# Reshaping a minibinder against a Halorhabdus thioredoxin domain protein

The target was a thioredoxin domain protein from Halorhabdus.

Target sequence: MTVTLMDFQADWCGPCKTQEPILEELEDDWPEVDFERIDVEEKQDIANEYQVRSLPTLIIENDDGVVERFIGVTQGDDIETALEEASA

Starting binder: GLRSRNIPLEVYVSYLEAEREESEELERIRRVTRRIAREIAEEVDIRDFEAFQDELERRMYRELGIEDFLAGFELKDDTLYIEIAIYLNQ

The two are predicted to dock like this:
């Protein structure tokens, strides 16, 4: 099962900067997950595909599709629960 | 935590993409956008960013005709921080 966490963000976005260290900490615990930062200003097509309207938006998906979507700064415990579900 | 019902809210409005509109119109848009955000914060649970976003989209369209914007959300120390970036092209 391939698991990806997409972090939709922008350089102007203050909340996105708060989210960043939370994700960096999770990367250490989840080396099998692909953590991708997606700049919505540079990748508008991808942001539109996932209907991203708020930042940060975290999308966790696996081979079966989108498992979970979080809007706004999201704490590591909630993200980790979704990663466990996606890896099952 | 205190007995007050006042909701601490910080709203920042910015504009994205180049445009040539005069600052008076942009100031009006900023003022209305900030009022909309304050009203929503008094009506929905500020911990529910999805509900906040849904209301924001509805009211921004209804009152300003604006569909193209992004909102950033963070709740820190009981203060809701909202950053609204509006695309004024097209």
């Amino acid at each position: 099962m391939t698991v990806t966490l997409m972090d939709f963000q922008a350089d102007w976005c203050g909340p996105c900067k708060t989210q960043e260290p939370i994700l960096e900490e999770l990367e250490d615990d989840w080396p099998e997950v692909d953590f991708e930062r997606i700049d919505v200003e540079e990748k508008q097509d991808i942001a539109n595909e996932y209907q991203v309207r708020s930042l940060p938006t975290l999308i966790i998906e696996n081979d079966d599709g989108v498992v979970e979507r979080f809007i706004g700064v999201t704490q590591g415990d909630d993200i980790e629960t979704a990663l466990e579900e996606a890896s099952a | 935590g205190l007995r007050s019902r006042n909701i601490p809210l910080e709203v920042y409005v910015s504009y994205l993409e180049a445009e040539r509109e005069e600052s008076e119109e942009l100031e009006r848009i900023r003022r209305v956008t900030r009022r909309i955000a304050r009203e929503i914060a008094e009506e929905v649970d500020i911990r529910d960013f999805e509900a906040f976003q849904d209301e924001l989209e509805r009211r921004m369209y209804r009152e300003l005709g604006i569909e193209d914007f992004l909102a950033g959300f963070e709740l820190k120390d009981d203060t809701l921080y909202i950053e609204i970036a509006i695309y004024l092209n097209q």

All structures and binding outcomes here were computed, and none was measured.

## Variant 1

The binder swaps were Ser14→Val, Leu16→Lys, Gln53→His and Leu70→Met. Ser14 had no steady contact, strand residues Leu16 and Leu70 lay against target Trp12, and both Leu70 and helical Gln53 touched target Arg53. Grafting these onto the starting design, the first reference, loosened its predicted grip.

Met70 reached further, to target Val40, Val52 and Leu55, while Lys16 traded Trp12 for a salt bridge with target Glu41. Lost cover over the tryptophan may have outweighed the gains.

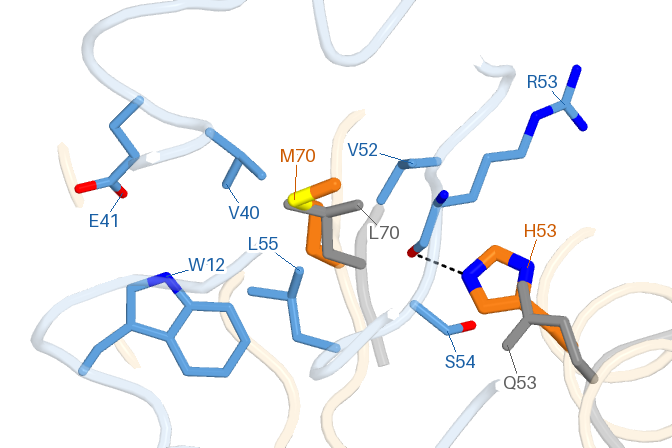
Leu70→Met and Gln53→His near target Trp12, Arg53 and Leu55, with old side chains gray, new ones orange and target residues blue. In every panel, a dashed line is a polar contact in that particular model; the description keeps to bonds found in a majority of the models.

## Variant 2

Next came Glu17→Gln, Phe49→Gln, Leu70→Met and Glu83→Leu. Loop residue Glu17 had no steady contact, helical Phe49 rested on target Ile71 and Gly72, and Glu83 hydrogen-bonded to the target Gly14 backbone. Set against the reference, this variant was predicted to be far weaker.

No reliable complex emerged. Losing both an aromatic contact and a hydrogen-bond acceptor was a plausible cause.

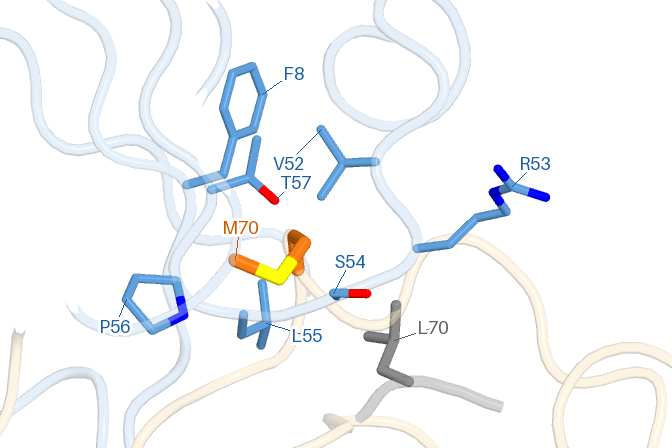
Leu70→Met, overlaid on the reference pose, near target Val52, Arg53 and Leu55.

## Variant 3

Gln53→Tyr, Glu57→Trp, Glu74→Arg and Tyr87→Lys replaced binder residues that bonded to target Ser54, Arg53, Thr18 and Glu41, respectively. The computed binding verdict was much worse.

The binder's placement became uncertain, perhaps because a salt bridge and several hydrogen bonds were disturbed together.

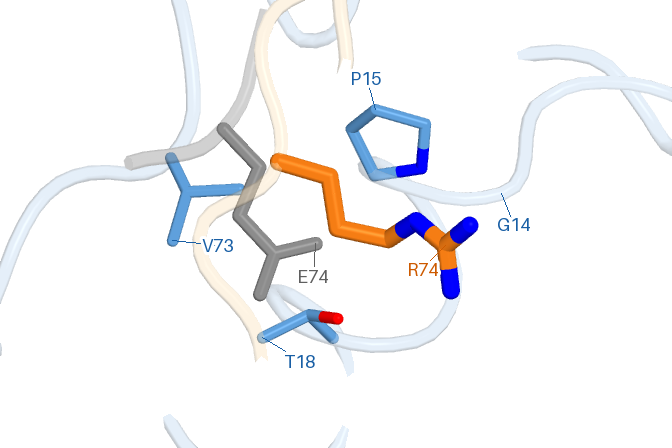
Glu74→Arg, overlaid on the reference pose, near target Pro15, Thr18 and Val73.

## Variant 4

This variant carried Leu16→Phe, Phe49→Tyr, Gly72→Ser and Glu83→Asp. Binder Leu16 and Glu83 had touched target Trp12, Phe49 had met Ile71, and Gly72 had grazed Pro15 and Leu55. The binder was now predicted to bind far less readily.

Tyr49 lost its contacts. Ser72 bonded to the target Leu55 backbone, but binder Phe73 lost its backbone bonds to Leu55 and Val73, suggesting that the added side chain pried the paired strands apart.

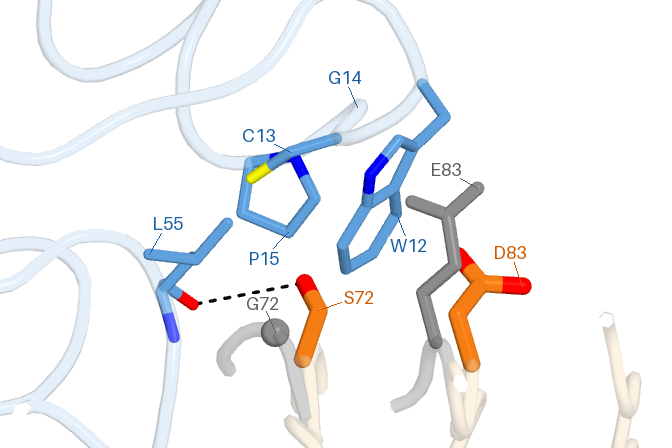
Glu83→Asp and Gly72→Ser near target Trp12, Gly14 and Leu55.

## Variant 5

Leu70→Trp, Ala71→Gln, Gly72→Met and Ala85→Met all enlarged strand residues. Binder Ala71 had paired backbones with target Leu55, while Leu70 and Ala85 touched target Trp12. Adding these swaps greatly loosened the modelled grip.

No dependable pose was found. Backbone pairing needs a close approach, which the extra bulk probably obstructed.

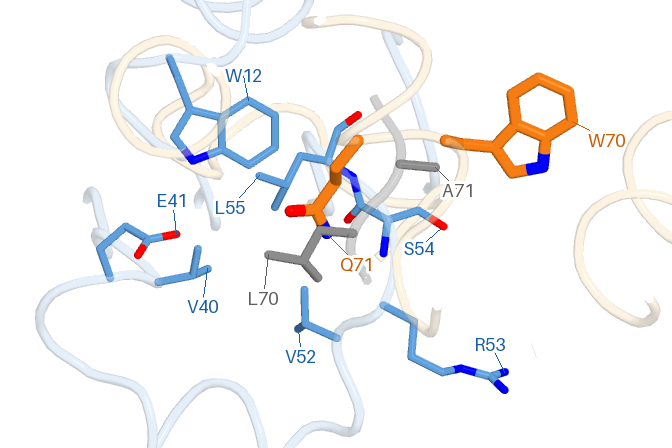
Leu70→Trp and Ala71→Gln, overlaid on the reference pose, near target Trp12, Arg53 and Leu55.

## Variant 6

The swaps were Asp54→Trp, Glu57→Asp, Phe73→Gly and Ala85→Phe. On the binder's helix, Asp54 had brushed target Arg53 and Glu57 had salt-bridged it; Phe73 had rested on target Ser54. Beside the reference, this was a far weaker binder in the prediction.

Its position was unresolved. Glycine may have made the pairing strand too flexible, while Arg53 had fewer acids within reach.

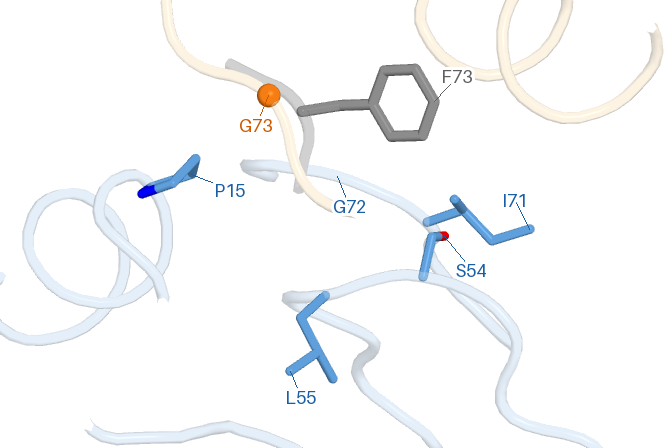
Phe73→Gly near target Ser54, Leu55 and Ile71.

## Variant 7

Leu70→Glu, Ala71→Gly and Phe73→Val altered the binder strand lying along target Arg53 to Leu55, and Tyr87→Phe removed the hydroxyl that bonded to target Glu41. Predicted binding worsened sharply.

No convincing pose remained. Placing a charge at the largely nonpolar site beside target Trp12 was one likely cost.

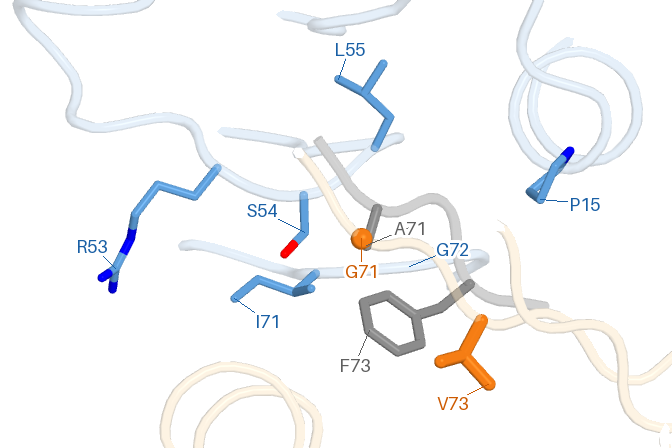
Phe73→Val and Ala71→Gly, overlaid on the reference pose, near target Ser54 and Leu55.

## Variant 8

Here the swaps were Glu57→Lys, Leu70→Gly, Glu74→Met and Ala85→Ile. The binder's glutamates had bonded to target Arg53 and Thr18, and the other two residues had touched Trp12. With these changes, it was expected to bind much less readily.

The complex was poorly defined. Lysine could have repelled Arg53, and glycine left no side chain to cover Trp12.

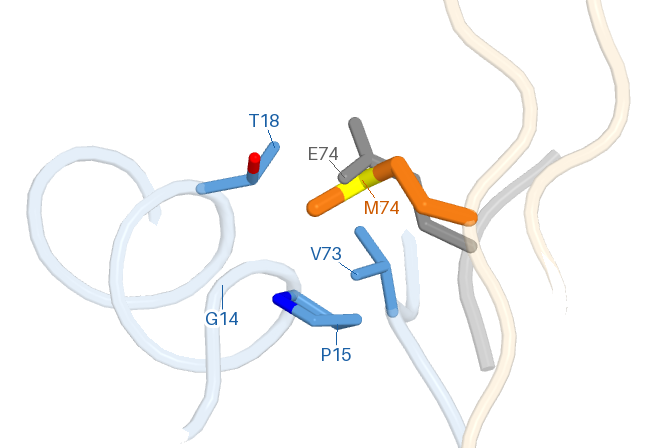
Glu74→Met, overlaid on the reference pose, near target Pro15, Thr18 and Val73.

## Variant 9

Glu17→Ser, Glu50→Leu, Phe73→Glu and Ala85→Pro came together. Binder Glu50 had touched target Ile71, Phe73 had lain on Ser54, and Ala85 on Trp12. Grafting them onto the reference greatly weakened its predicted hold.

No pose could be trusted. Proline lacks a backbone NH and may have disrupted the binder's own sheet, compounding the lost ring at 73.

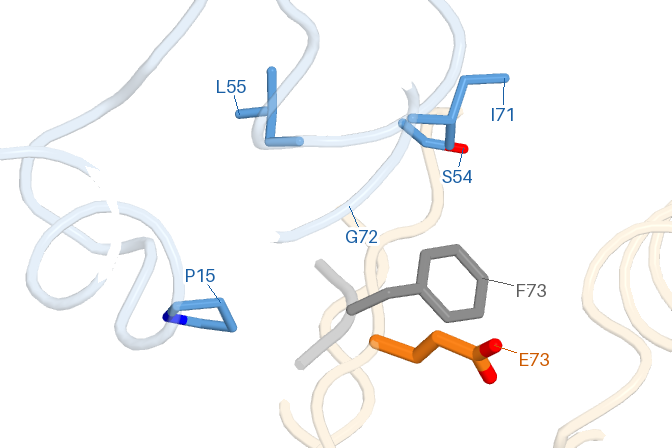
Phe73→Glu near target Ser54, Leu55 and Ile71.

## Variant 10

This variant combined Ser14→Val, Gln53→His, Phe73→Tyr and Glu83→Asp. Binder Gln53 and Phe73 had both touched target Ser54, and Glu83 had reached Trp12 and Gly14. Set against the reference, it was a stronger predicted binder, and it became the new reference.

Val14 grazed target Trp12, His53 bonded to the Arg53 backbone, and Tyr73 preserved the strand pairing. Asp83 kept its Gly14 bond and added Pro15. These modest changes probably refined the fit, though none could be credited alone. Three had appeared in variants 1 or 4, so their companions evidently mattered.

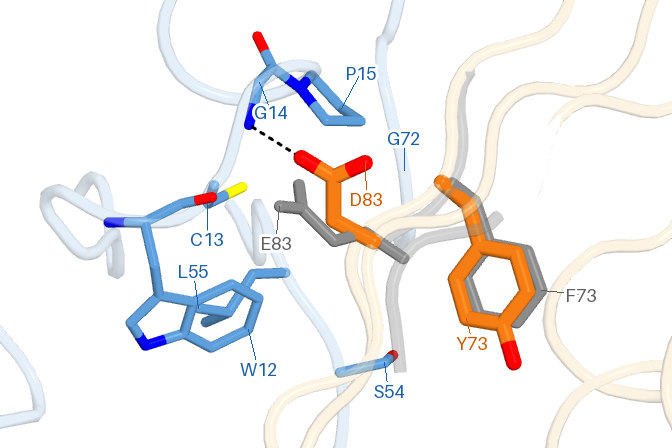
Phe73→Tyr and Glu83→Asp near target Trp12, Gly14, Pro15 and Ser54.

## Variant 11

The swaps were Phe49→Ser, His53→Asp, Glu57→Arg and Glu74→Tyr. Binder Phe49 had covered target Ile71 and Gly72, His53 and Glu57 had held Arg53, and Glu74 had bonded to Thr18. The computed verdict on binding was far worse.

Ser49 kept only Ile71, Asp53 made just glancing contact, and Tyr74 lost the Thr18 bond. Arg57 bonded to the target Arg53 backbone but brought like charges together, probably adding repulsion.

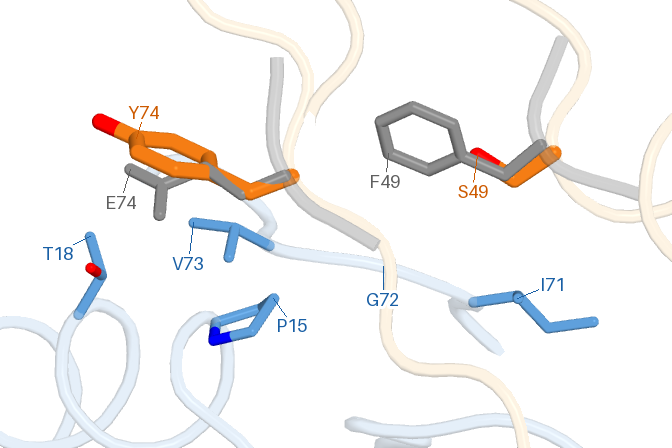
Glu74→Tyr and Phe49→Ser near target Thr18, Ile71 and Val73.

## Variant 12

Leu16→Asn, His53→Leu, Ala71→Gln and Tyr87→Phe changed binder residues touching target Trp12, Arg53, Leu55 and Glu41, respectively. The resulting binder was predicted to bind much less readily.

It found no clear seat on the target. Neither Leu53 nor Phe87 could form side-chain hydrogen bonds, which may have contributed.

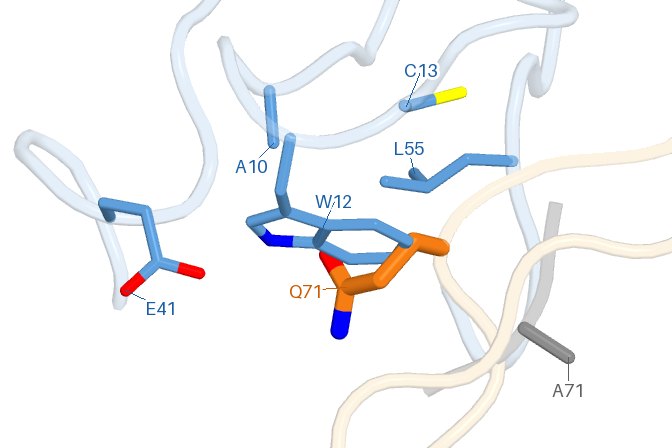
Ala71→Gln, overlaid on the reference pose, near target Trp12, Cys13 and Leu55.

## Variant 13

Next were Arg3→His, Leu70→Met, Lys76→Ala and Tyr81→Arg. Binder Arg3 and Lys76 had no steady contacts, Leu70 touched target Trp12 and Arg53, and Tyr81 skimmed Pro15. Grafting these onto the reference improved its predicted grip, and all four were carried forward.

His3 and Ala76 stayed clear of the target, while Arg81 settled against Pro15. Met70 added target Val40, Val52 and Leu55, its flexible chain apparently suiting that hydrophobic patch. It had made the same contacts in variant 1, however, so they did not guarantee a gain.

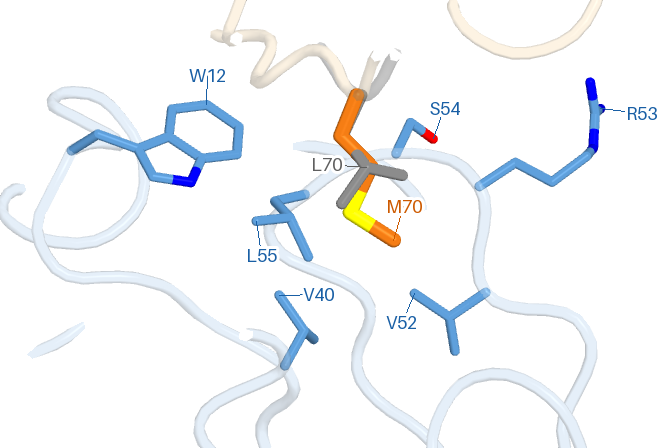
Leu70→Met near target Trp12, Val40, Val52 and Leu55.

## Variant 14

Glu57→Asp, Met70→Tyr, Glu74→Asn and Asp83→Trp replaced the binder's partners for target Arg53, the Val40 patch, Thr18 and Gly14. This variant was modelled as far weaker than the reference.

No reliable arrangement appeared. Two large rings may have crowded target Trp12, while the shorter residues fell short of their partners.

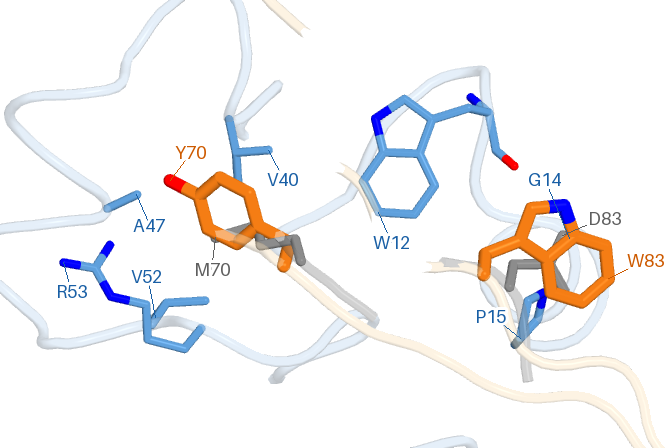
Met70→Tyr and Asp83→Trp near target Trp12, Pro15 and Val52.

## Variant 15

Glu57→Asp, Tyr73→Thr, Glu74→Arg and Tyr87→Ala altered binder residues that had met target Arg53, Ser54, Thr18 and Glu41. Binding, as computed, worsened greatly.

The pose was again uncertain, possibly because both tyrosine rings were gone and both glutamate contacts were disturbed.

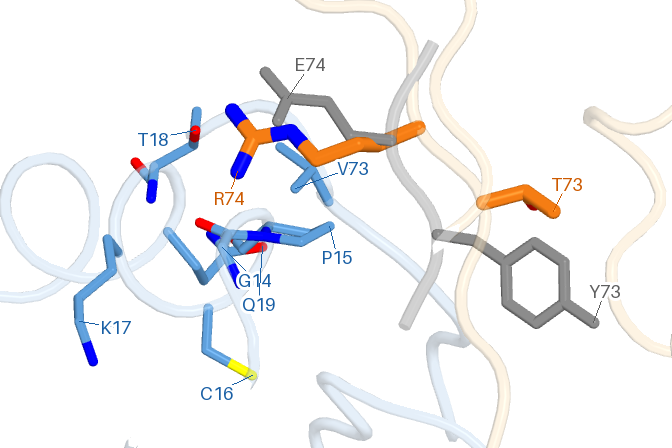
Tyr73→Thr and Glu74→Arg, overlaid on the reference pose, near target Pro15, Thr18 and Val73.

## Variant 16

The swaps were Val14→Ile, Leu16→Tyr, Tyr73→Trp and Ala85→Glu. Binder Tyr73 had lain on target Ser54, and the other three against Trp12. So altered, the binder was expected to bind far less readily.

Ile14 kept its contact, and Trp73 retained the pairing while bonding to Ser54. But Tyr16 left Trp12, and Glu85 sat near target Glu41. Lost packing and repulsion between acids probably outweighed the gains.

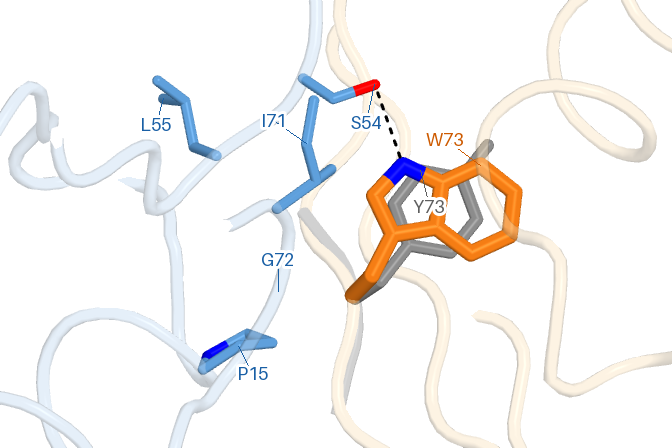
Tyr73→Trp near target Ser54, Leu55 and Ile71.

## Variant 17

Leu16→Phe, Ala71→Pro, Glu74→Val and Arg81→Asn changed binder residues contacting target Trp12, Leu55, Thr18 and Pro15. Adding them to the reference greatly loosened its predicted grip.

Pro71 kept a backbone bond to Leu55, but Phe16 lost steady contact, Val74 lacked the Thr18 bond and Asn81 only skimmed Pro15. Binder His53 also lost its bond to the target Arg53 backbone. These losses probably added up.

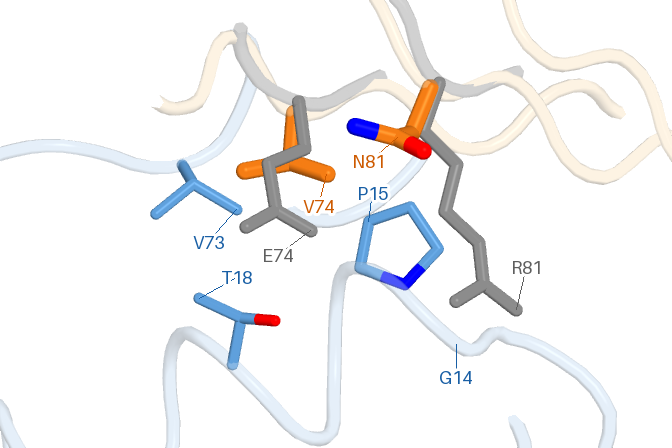
Glu74→Val and Arg81→Asn near target Pro15, Thr18 and Val73.

## Variant 18

His3→Arg, His53→Gln and Met70→Leu restored starting residues, alongside Gly72→Ala. Binder His53 and Met70 had held target Arg53, and Gly72 had lightly touched Trp12, Cys13, Pro15 and Leu55. Against the reference, this was a far weaker predicted binder.

No credible pose survived. Since the restored residues had supported one at the start, suspicion fell on Ala72, where even a methyl group might not fit, though that swap was never tested alone.

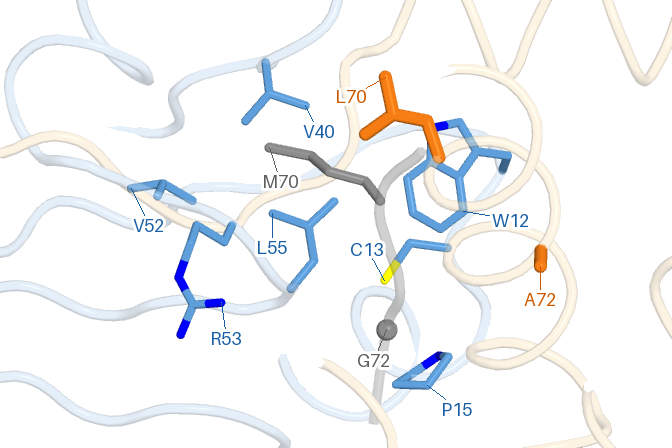
Met70→Leu and Gly72→Ala, overlaid on the reference pose, near target Trp12, Pro15 and Leu55.

## What this target wants from a binder

The best design was variant 13, which included the swaps of variant 10 and was predicted to bind far better than the start.

Final binder: GLHSRNIPLEVYVVYLEAEREESEELERIRRVTRRIAREIAEEVDIRDFEAFHDELERRMYRELGIEDFMAGYELADDTLRIDIAIYLNQ

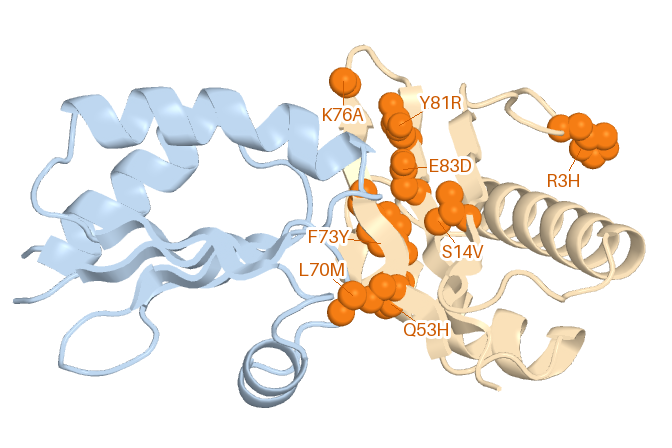
The whole final complex, with the target pale blue, the binder pale orange and side chains that differ from the start as orange spheres.

The predictions favor a binder strand whose Ala71 and Tyr73 pair with the backbone of target Leu55 and Val73, with glycine between them and an aromatic ring at 73. Around target Trp12 they favor nonpolar binder residues: Val14, Leu16, Ala85 and a flexible Met70 that reaches the neighboring hydrophobic patch. Binder Phe49 covers target Ile71, and Arg81 rests on Pro15.

The favored polar contacts pair binder His53, Asp54 and Glu57 with target Arg53, Glu74 with Thr18, Asp83 with the Gly14 backbone, and Tyr87 with Glu41. Because swaps always came in groups, each preference is an inference. With that caution, the predictions argue against any side chain at binder position 72, large rings at 70, loss of the ring at 73, positive charge facing target Arg53, and an acid at 85 beside target Glu41.